# A minibinder on the strands and helices of an RNase NYN domain

The surface we looked at had two parts: a set of strands bordered by loops, and a helical region beside them. It belonged to an RNase NYN domain-containing protein, and across it lay a three-helix minibinder of 67 residues. Every structure and binding outcome here came from computation, with nothing measured by experiment.

The target sequence was: MVKKMCLETVFKEVPHLGECFIYIDGSNIAYSRHNKLKKPRLSDILLVFDYLIKTLEIKKENIRCICDPSLKYYIDKPIEYNVLIEERIIIEAPKVADEFILSFALKHEFCFIVSNDRFRQYINQLPSKQWLEERRISFLLIDNQVCLSPNINYEKDFCLSRMQESSELTTLDILNRINKTEGKLELY

The binder began as: MTREEAIIVIALIHLTYDNVVFHFPTKEERKETLKLVENFEKQFPEDLRKEHKGLVKEFKKELRKHL

The predicted pose of the binder on its target:
């Protein structure tokens, strides 16, 4: 009960993003589970893409995946990656993906950026630090699951309000239940 | 701790680390959460602990800022 309920609660949909554009920092995702033994992974980019389209039901035309021009030399599946570029599913930045992503986001009043990069080197070029905090969606890839931060805007916090309304348990309540139920099963 | 419980804990950390004051409104809650996370971290499967070490470290840092 607690284990299944907690998992379903944690992986609930991010609230509907409506008519906003989503810019995916593809290189950041590809390198997110990278280590000495593994190349950056195309499948991780596609996992996030599929999550946005199939689970969150965001329109494909409202999603732009942008990658560094160097990624093609390091990615684990370069032939498939190049096909996605030719099909314009992935957009290769002319110089640096971060700069290209931010240039699009600055032109769109209602957009989000999926990235774990905090863009610290660009802060002085943005309207404010808060501007970025309101638009950046961080991600977690764990096994084959995607978790996006629902923390889009605390003052206009539709995401946080929805989380509290859809769950009677606080985050701390869930953590305490995991701690107390270890090694115990309540079966009837 | 099961792998599924570890996944839930790691996902909850990811969902809350950007605003620990909102998700754990009192100092007592933040102290309790820090203790729980330190205990859970020791029980994570090795691959999950290594892969998400940075996230857990950042979460603990944010909690400590607000004790």
């Amino acid at each position: 009960m607690v284990k299944k309920m907690c998992l379903e609660t944690v992986f609930k949909e991010v609230p509907h993003l409506g008519e906003c554009f989503i810019y995916i920092d593809g290189s950041n995702i590809a390198y997110s589970r990278h280590n000495k033994l593994k190349k950056p992974r195309l499948s991780d980019i596609l996992l996030v893409f599929d999550y946005l389209i199939k689970t969150l039901e965001i329109k494909k035309e409202n999603i732009r995946c942008i990658c560094d021009p160097s990624l093609k030399y390091y990615i684990d599946k370069p032939i498939e990656y190049n096909v996605l570029i030719e099909e314009r599913i992935i957009i290769e930045a002319p110089k640096v993906a971060d700069e290209f992503i931010l240039s699009f986001a600055l032109k769109h009043e209602f957009c989000f950026i999926v990235s774990n990069d905090r863009f610290r080197q660009y802060i002085n070029q943005l309207p404010s630090k808060q501007w970025l905090e309101e638009r950046r969606i961080s991600f977690l890839l764990i096994d084959n699951q995607v978790c996006l931060s629902p923390n889009i805007n605390y003052e206009k916090d539709f995401c946080l309000s929805r989380m509290q309304e859809s769950s009677e348990l606080t985050t701390l309540d869930i953590l305490n239940r995991i701690n107390k139920t270890e090694g115990k099963l309540e079966l009837y | 701790m099961t792998r599924e419980e570890a996944i839930i804990v790691i996902a909850l950390i990811h969902l809350t680390y950007d605003n620990v004051v909102f998700h754990f409104p009192t100092k007592e809650e933040r102290k309790e959460t820090l203790k729980l996370v330190e205990n859970f971290e020791k029980q994570f499967p090795e691959d999950l602990r290594k892969e998400h070490k940075g996230l857990v470290k950042e979460f603990k840092k944010e909690l400590r800022k607000h004790l």

A script chose the mutations, all of them in the binder. Each mutant was built on the running best and compared with it, and only an improvement was carried forward.

## The target's strands and their surroundings

We began with H14->F, in the binder's first helix. The histidine lay against target S138, F139, L140 and C147 and hydrogen-bonded to the C147 backbone. The mutation boosted predicted affinity for the target, and this mutant became the running best. Phenylalanine gave up the hydrogen bond but kept those neighbors and added target L148 and S149. A broad, nonpolar ring probably suited this largely hydrophobic patch.

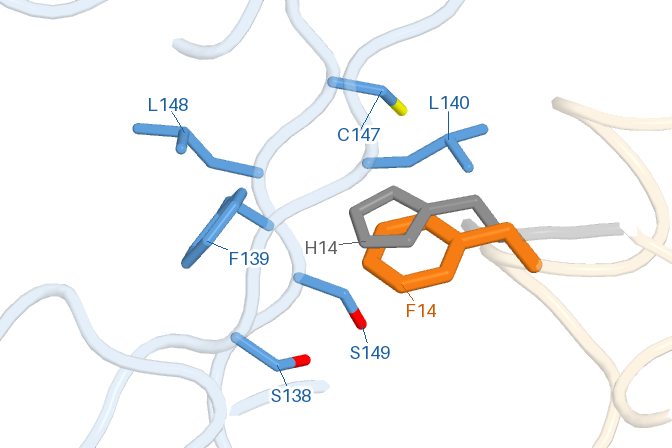
H14->F is shown against target S138, F139, L140 and C147 to S149, with the old side chain gray, the new one orange and target residues blue. Dashes in these pictures mark polar contacts in a single prediction; only those that persist from model to model count as bonds in the text.

Next came I7->E + E32->Y. The isoleucine rested on target I142, while the glutamate touched target L172 and hydrogen-bonded to N176. The pair was expected to weaken binding. Y32 preserved both contacts, and E7 kept target I142 and gained a hydrogen bond to Q145, but sat close to D143. Repulsion between those acids may have outweighed the gains, which included a salt bridge from binder E51 to target R33.

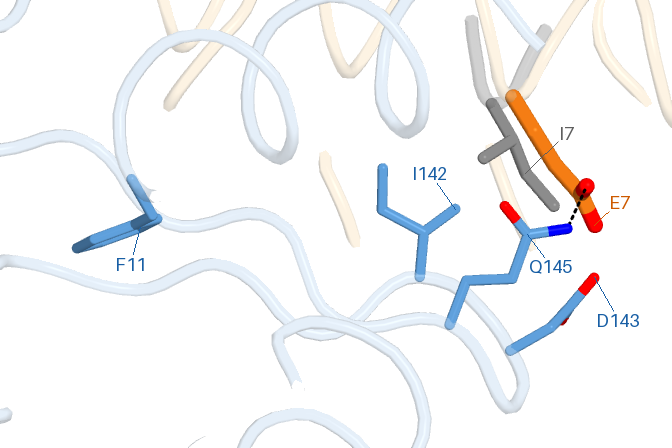
I7->E is shown with target F11, I142, D143 and Q145.

In T16->L + D18->L, the threonine had only grazed target T171, and the aspartate, in a loop, had leaned on target I152. Within the binder, this change decreased predicted affinity. L16 settled against target T171 and L18 against S149, but the binder shifted, losing contacts from its E5, F24 and E32 to the target's helical region. Accommodating the leucines perhaps disturbed the fit elsewhere.

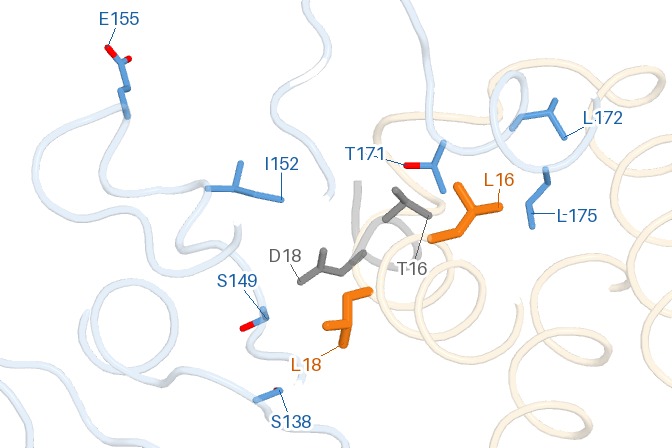
T16->L + D18->L is shown near target S149, I152 and T171.

Then we had R3->Q + L36->Q. The arginine formed a salt bridge with target D143, and the leucine, in the second helix, sat on target L175 and N179. The effect on the binder's modelled hold: far looser. The binder could no longer be placed reliably, so there were no new contacts to read. Losing a charge pair, making a hydrophobic contact polar, or both could have been responsible.

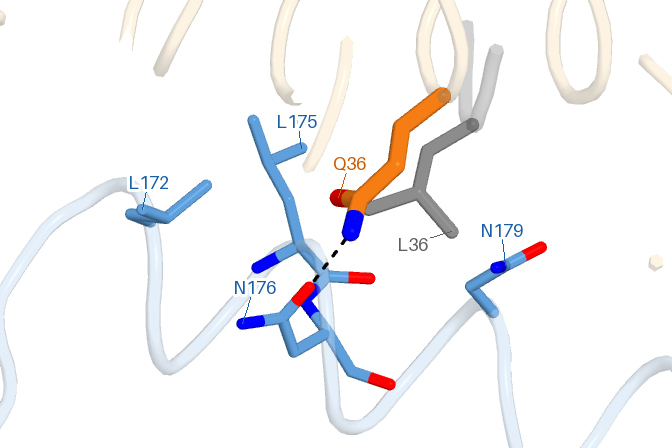
L36->Q is shown with target L172, L175, N176 and N179.

A11->K + H23->R replaced an alanine that brushed target L140 and a loop histidine with no lasting partner. Upon these mutations, the complex was predicted to form more readily, and both entered the running best. K11 lay along target Q145 and C147 and hydrogen-bonded to Q145, while R23 found no regular contact. The lysine's longer reach seemed the likelier explanation, although neither mutation was tried alone.

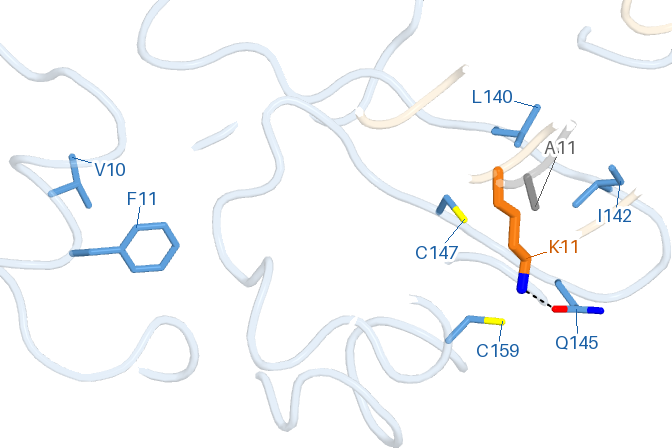
A11->K is shown among target L140, I142, Q145, C147 and C159.

In the third helix, E51->K altered a glutamate that skimmed target R33 and L141. The mutation compromised predicted affinity for the target. The lysine ended up against target R33, so a potentially attractive pairing had become two neighboring positive charges, which probably explained the loss.

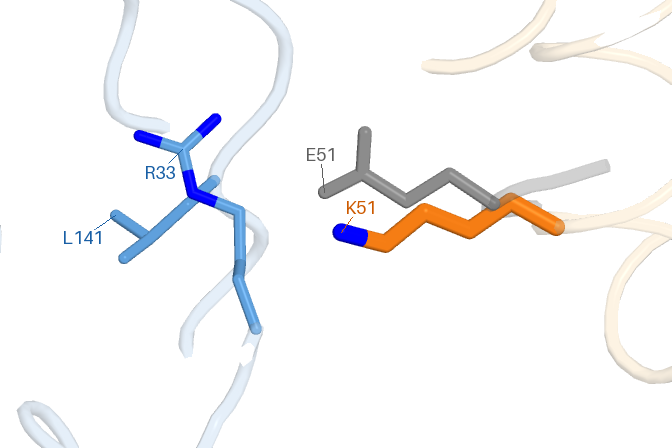
E51->K is shown beside target R33 and L141.

## Across the strands and the helical region

Our next mutant was E5->K + I10->L + T16->G. Binder E5 touched target I178 and hydrogen-bonded to T181 and the G183 backbone; binder I10 spanned target L140 and I142; binder T16 just reached target T171. The combination was expected to weaken binding. K5 kept much the same neighbors, but L10 lost target L140, G16 had no consistent partner, and binder L48 left target I142. Binder L55 did pick up L140, so the strand packing was rearranged, perhaps unfavorably. Glycine may also have destabilized the helix.

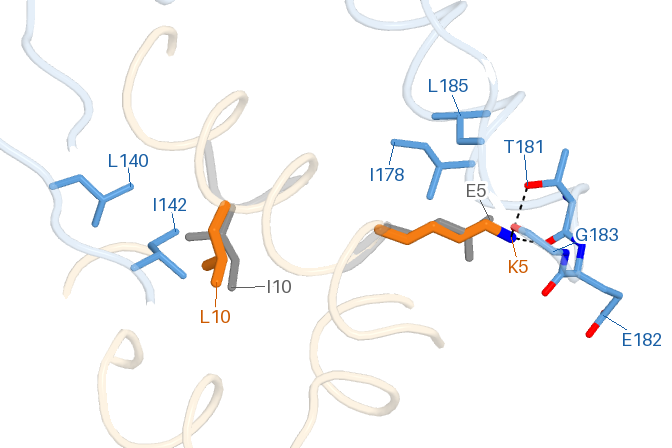
E5->K + I10->L is shown with target L140, I142, I178, T181 and G183.

R3->L + L15->V + E32->A involved the arginine paired with target D143, a leucine on target L160, and the glutamate that met target L172 and N176. Within the binder, these changes lowered computed affinity. The salt bridge and the hydrogen bond to N176 disappeared, V15 touched target L7 instead, and binder F24 came off target L172, which A32 scarcely reached. Any of those losses could have contributed.

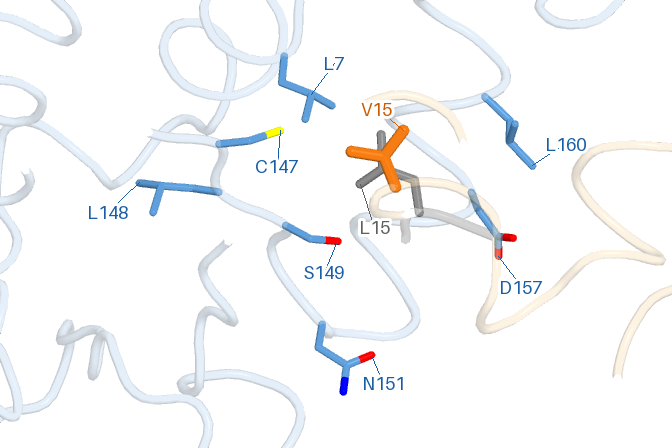
L15->V is shown near target L7, C147, S149 and L160.

In F14->M + F24->N + L36->T, the first ring had covered the target's strand patch, the second had rested on target T171 and L172, and the leucine had met target L175, N176 and N179. The effect on the predicted hold: much looser. M14 kept the same neighbors and T36 hydrogen-bonded to target N176 and N179, but N24 disengaged. The binder moved, and its E5, I8 and V9 lost packing against target I178 or L175. New hydrogen bonds apparently could not replace the lost nonpolar contact.

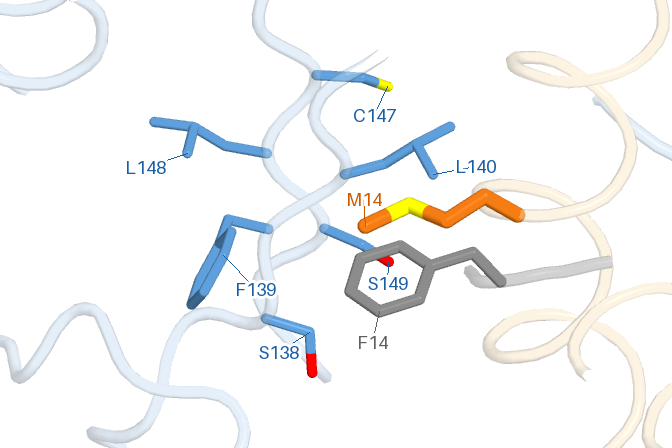
F14->M is shown over target S138 to L140 and C147 to S149.

E29->R reversed the charge of a second-helix residue lying against target L172. Upon this mutation, the complex was predicted to form about as readily, and the running best stood. Arginine touched the same leucine, suggesting that this contact used the side chain's carbon stem and cared little about its charge.

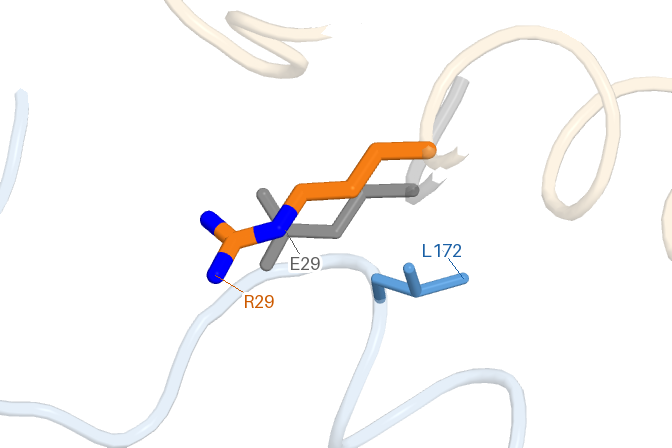
E29->R is shown next to target L172.

## The binder's loops and first helix

We then came to I10->T + D18->E + F22->K. The isoleucine sat on target L140 and I142, the aspartate now only brushed target S149, and the phenylalanine had no stable target contact. These mutations were expected to improve binding, and all three joined the running best. T10 kept both neighbors, K22 stayed free, and E18 formed salt bridges with target R118 and R136. Glutamate's extra methylene plausibly brought the charge within reach of the arginines, though its contribution was not isolated.

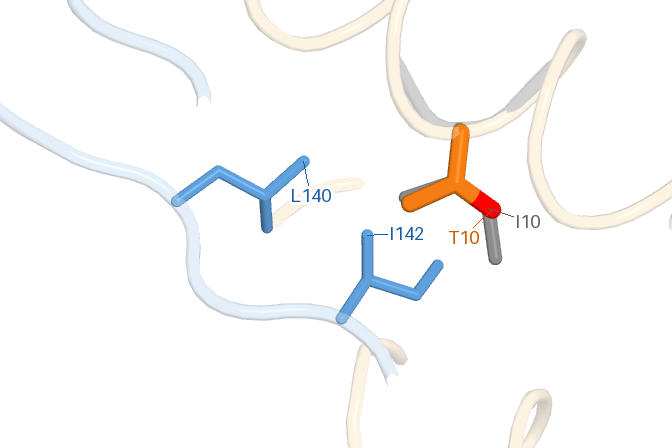
I10->T is shown with target L140 and I142.

T2->S changed a residue near the binder's amino terminus that made no sustained contact with the target. The change did not appreciably alter predicted affinity and was not kept. Serine was equally unengaged, which probably explained the indifference. A salt bridge appeared between binder K22 and target E155 without evident benefit.

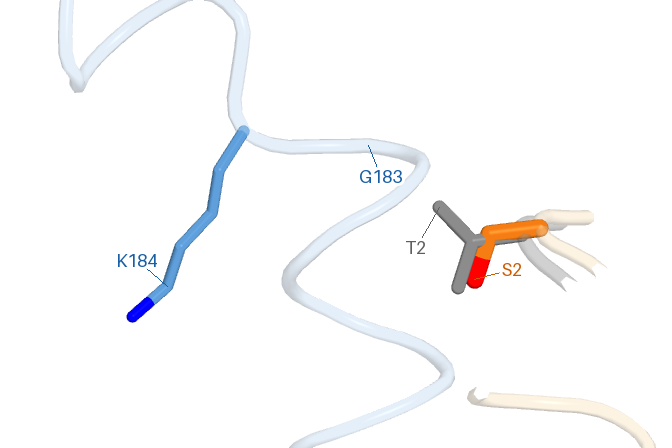
T2->S is shown with target G183 and K184.

Before E5->K + I8->L + R23->Y, the glutamate met target I178 and T181, the isoleucine lay on target M163 and I178, and the arginine grazed target P150. The mutations left predicted affinity about the same, so the running best remained. K5 hydrogen-bonded to the target backbone, L8 kept only target I178, and Y23 engaged target L160 and T171. Those gains may have been offset by losses elsewhere, including the bridge from binder E18 to target R136.

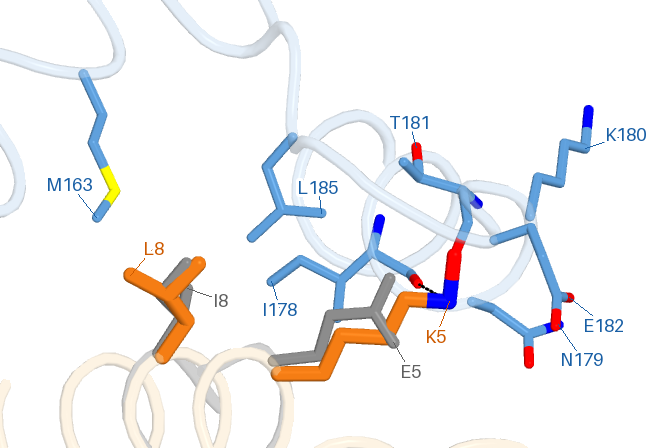
E5->K + I8->L is shown near target M163, I178 and T181.

## The hydrophobic middle of the interface

I8->L + F14->I + H52->S took in the isoleucine on target M163 and I178, the ring on the strand patch, and a histidine on target I142. This set was expected to weaken binding greatly. L8 lost target M163, I14 lost target S138 and L148, and S52 fell out of contact. Binder T10, K11 and L15 also shed strand contacts. Since I8->L had appeared in a neutral mutant, suspicion fell mainly on the other two mutations.

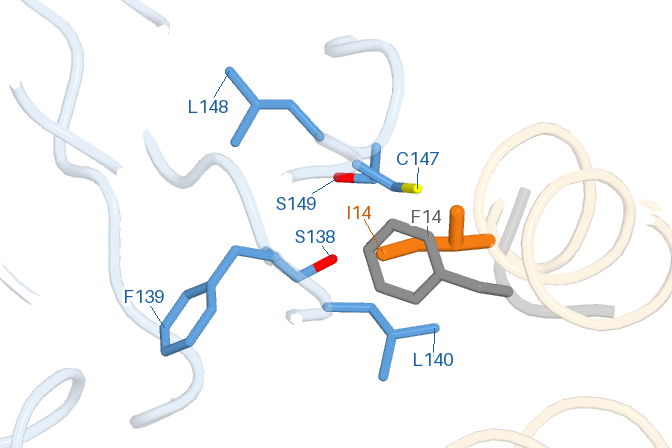
F14->I is shown against target S138 to L140 and C147 to S149.

In M1->F + L12->E + L55->M, the first and last residues had lightly touched target I178 and L140, respectively, while L12 had nestled among target L160, T171, I174 and L175. Within the binder, these changes sharply decreased predicted affinity. F1 and M55 made fuller contact, but E12 retained only target T171. The binder shifted, and its F24, E29 and E32 lost packing on target T171 or L172. A charge in a hydrophobic hollow was the likeliest cause.

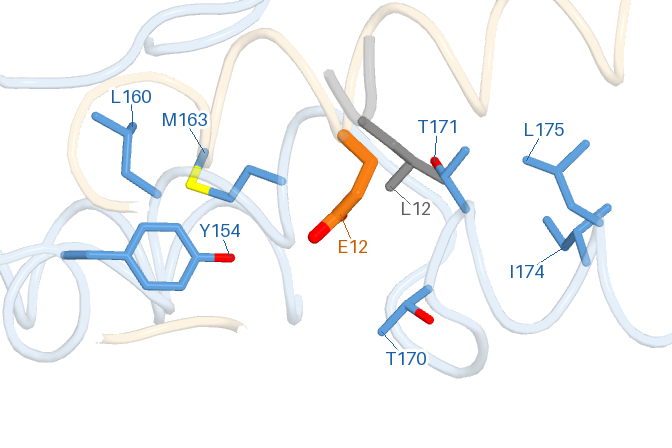
L12->E is shown among target L160, M163, T171, I174 and L175.

F14->L came alone, replacing the ring that covered target S138 to L140 and C147 to S149. The effect on the binder's computed hold: far looser. Leucine lost target S138 but kept the other neighbors, and its backbone hydrogen-bonded to S149. So modest a change in contacts hardly explained the size of the drop. The inference was that the flat aromatic shape mattered beyond hydrophobicity alone.

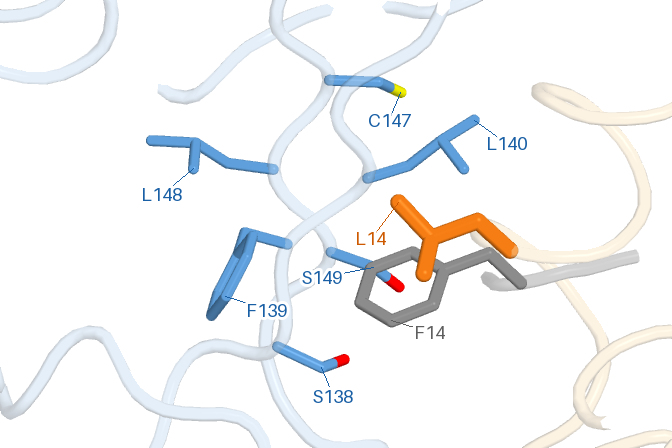
F14->L is shown with target S138, F139, L140, C147, L148 and S149.

M1->L + L15->T + L36->T replaced the methionine grazing target I178, a leucine touching target C147, S149, D157 and L160, and another on target L175 and N179. Upon these mutations, the complex was predicted to form less readily. L1 stayed marginal, T15 only skimmed target C147 and S149, and T36 kept just target L175. The binder moved, and its E32 lost target L172 and N176. The threonines were probably too short and polar to fill the leucines' places.

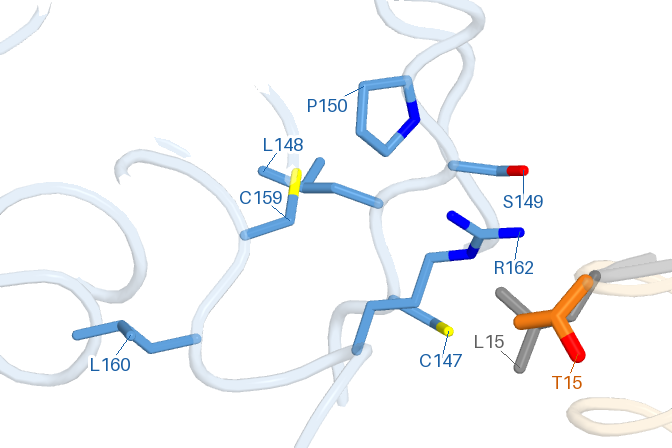
L15->T is shown near target C147, S149, P150 and L160.

## The interface as a whole

The best design overall carried I10->T + A11->K + H14->F + D18->E + F22->K + H23->R. It was predicted to bind far better than the starting design, and its interface was modelled with confidence.

Its sequence was: MTREEAIIVTKLIFLTYENVVKRFPTKEERKETLKLVENFEKQFPEDLRKEHKGLVKEFKKELRKHL

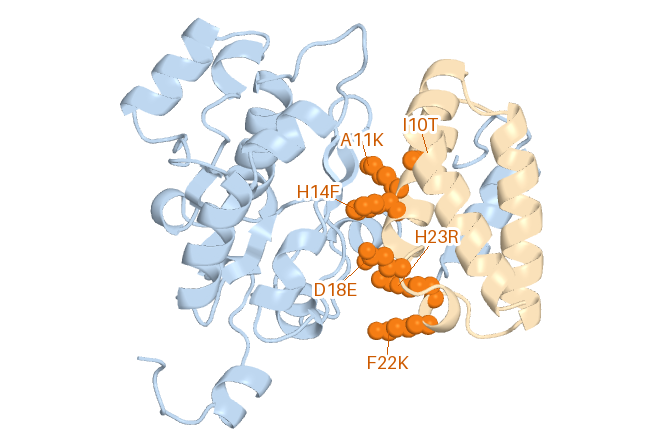
The final complex is shown with the target pale blue, the binder pale orange and the side chains that differ from the start as orange spheres.

So what did this target want? Most clearly, the predictions favored phenylalanine at binder position 14, lying across the strands, where it beat both histidine and leucine in single mutations. On the less direct evidence of combined mutations, they favored leucines at binder positions 12, 15 and 36 and a ring at 24. Binder V9 and F40, never varied, added hydrophobic cover over target L175 and I178.

Around that center, the predictions favored complementary polar groups: binder K11 reaching target Q145, binder E18 meeting target R118 and R136, and binder R3 paired with target D143, although none was tested alone. Binder positions 2 and 29 tolerated the substitutions tried, and position 10 accepted threonine.

They disfavored designs with an acid at binder position 7 beside target D143, a lysine at 51 beside target R33, a charge in the hollow around binder position 12, or smaller or more polar replacements for the central hydrophobic side chains, even when new hydrogen bonds came with them.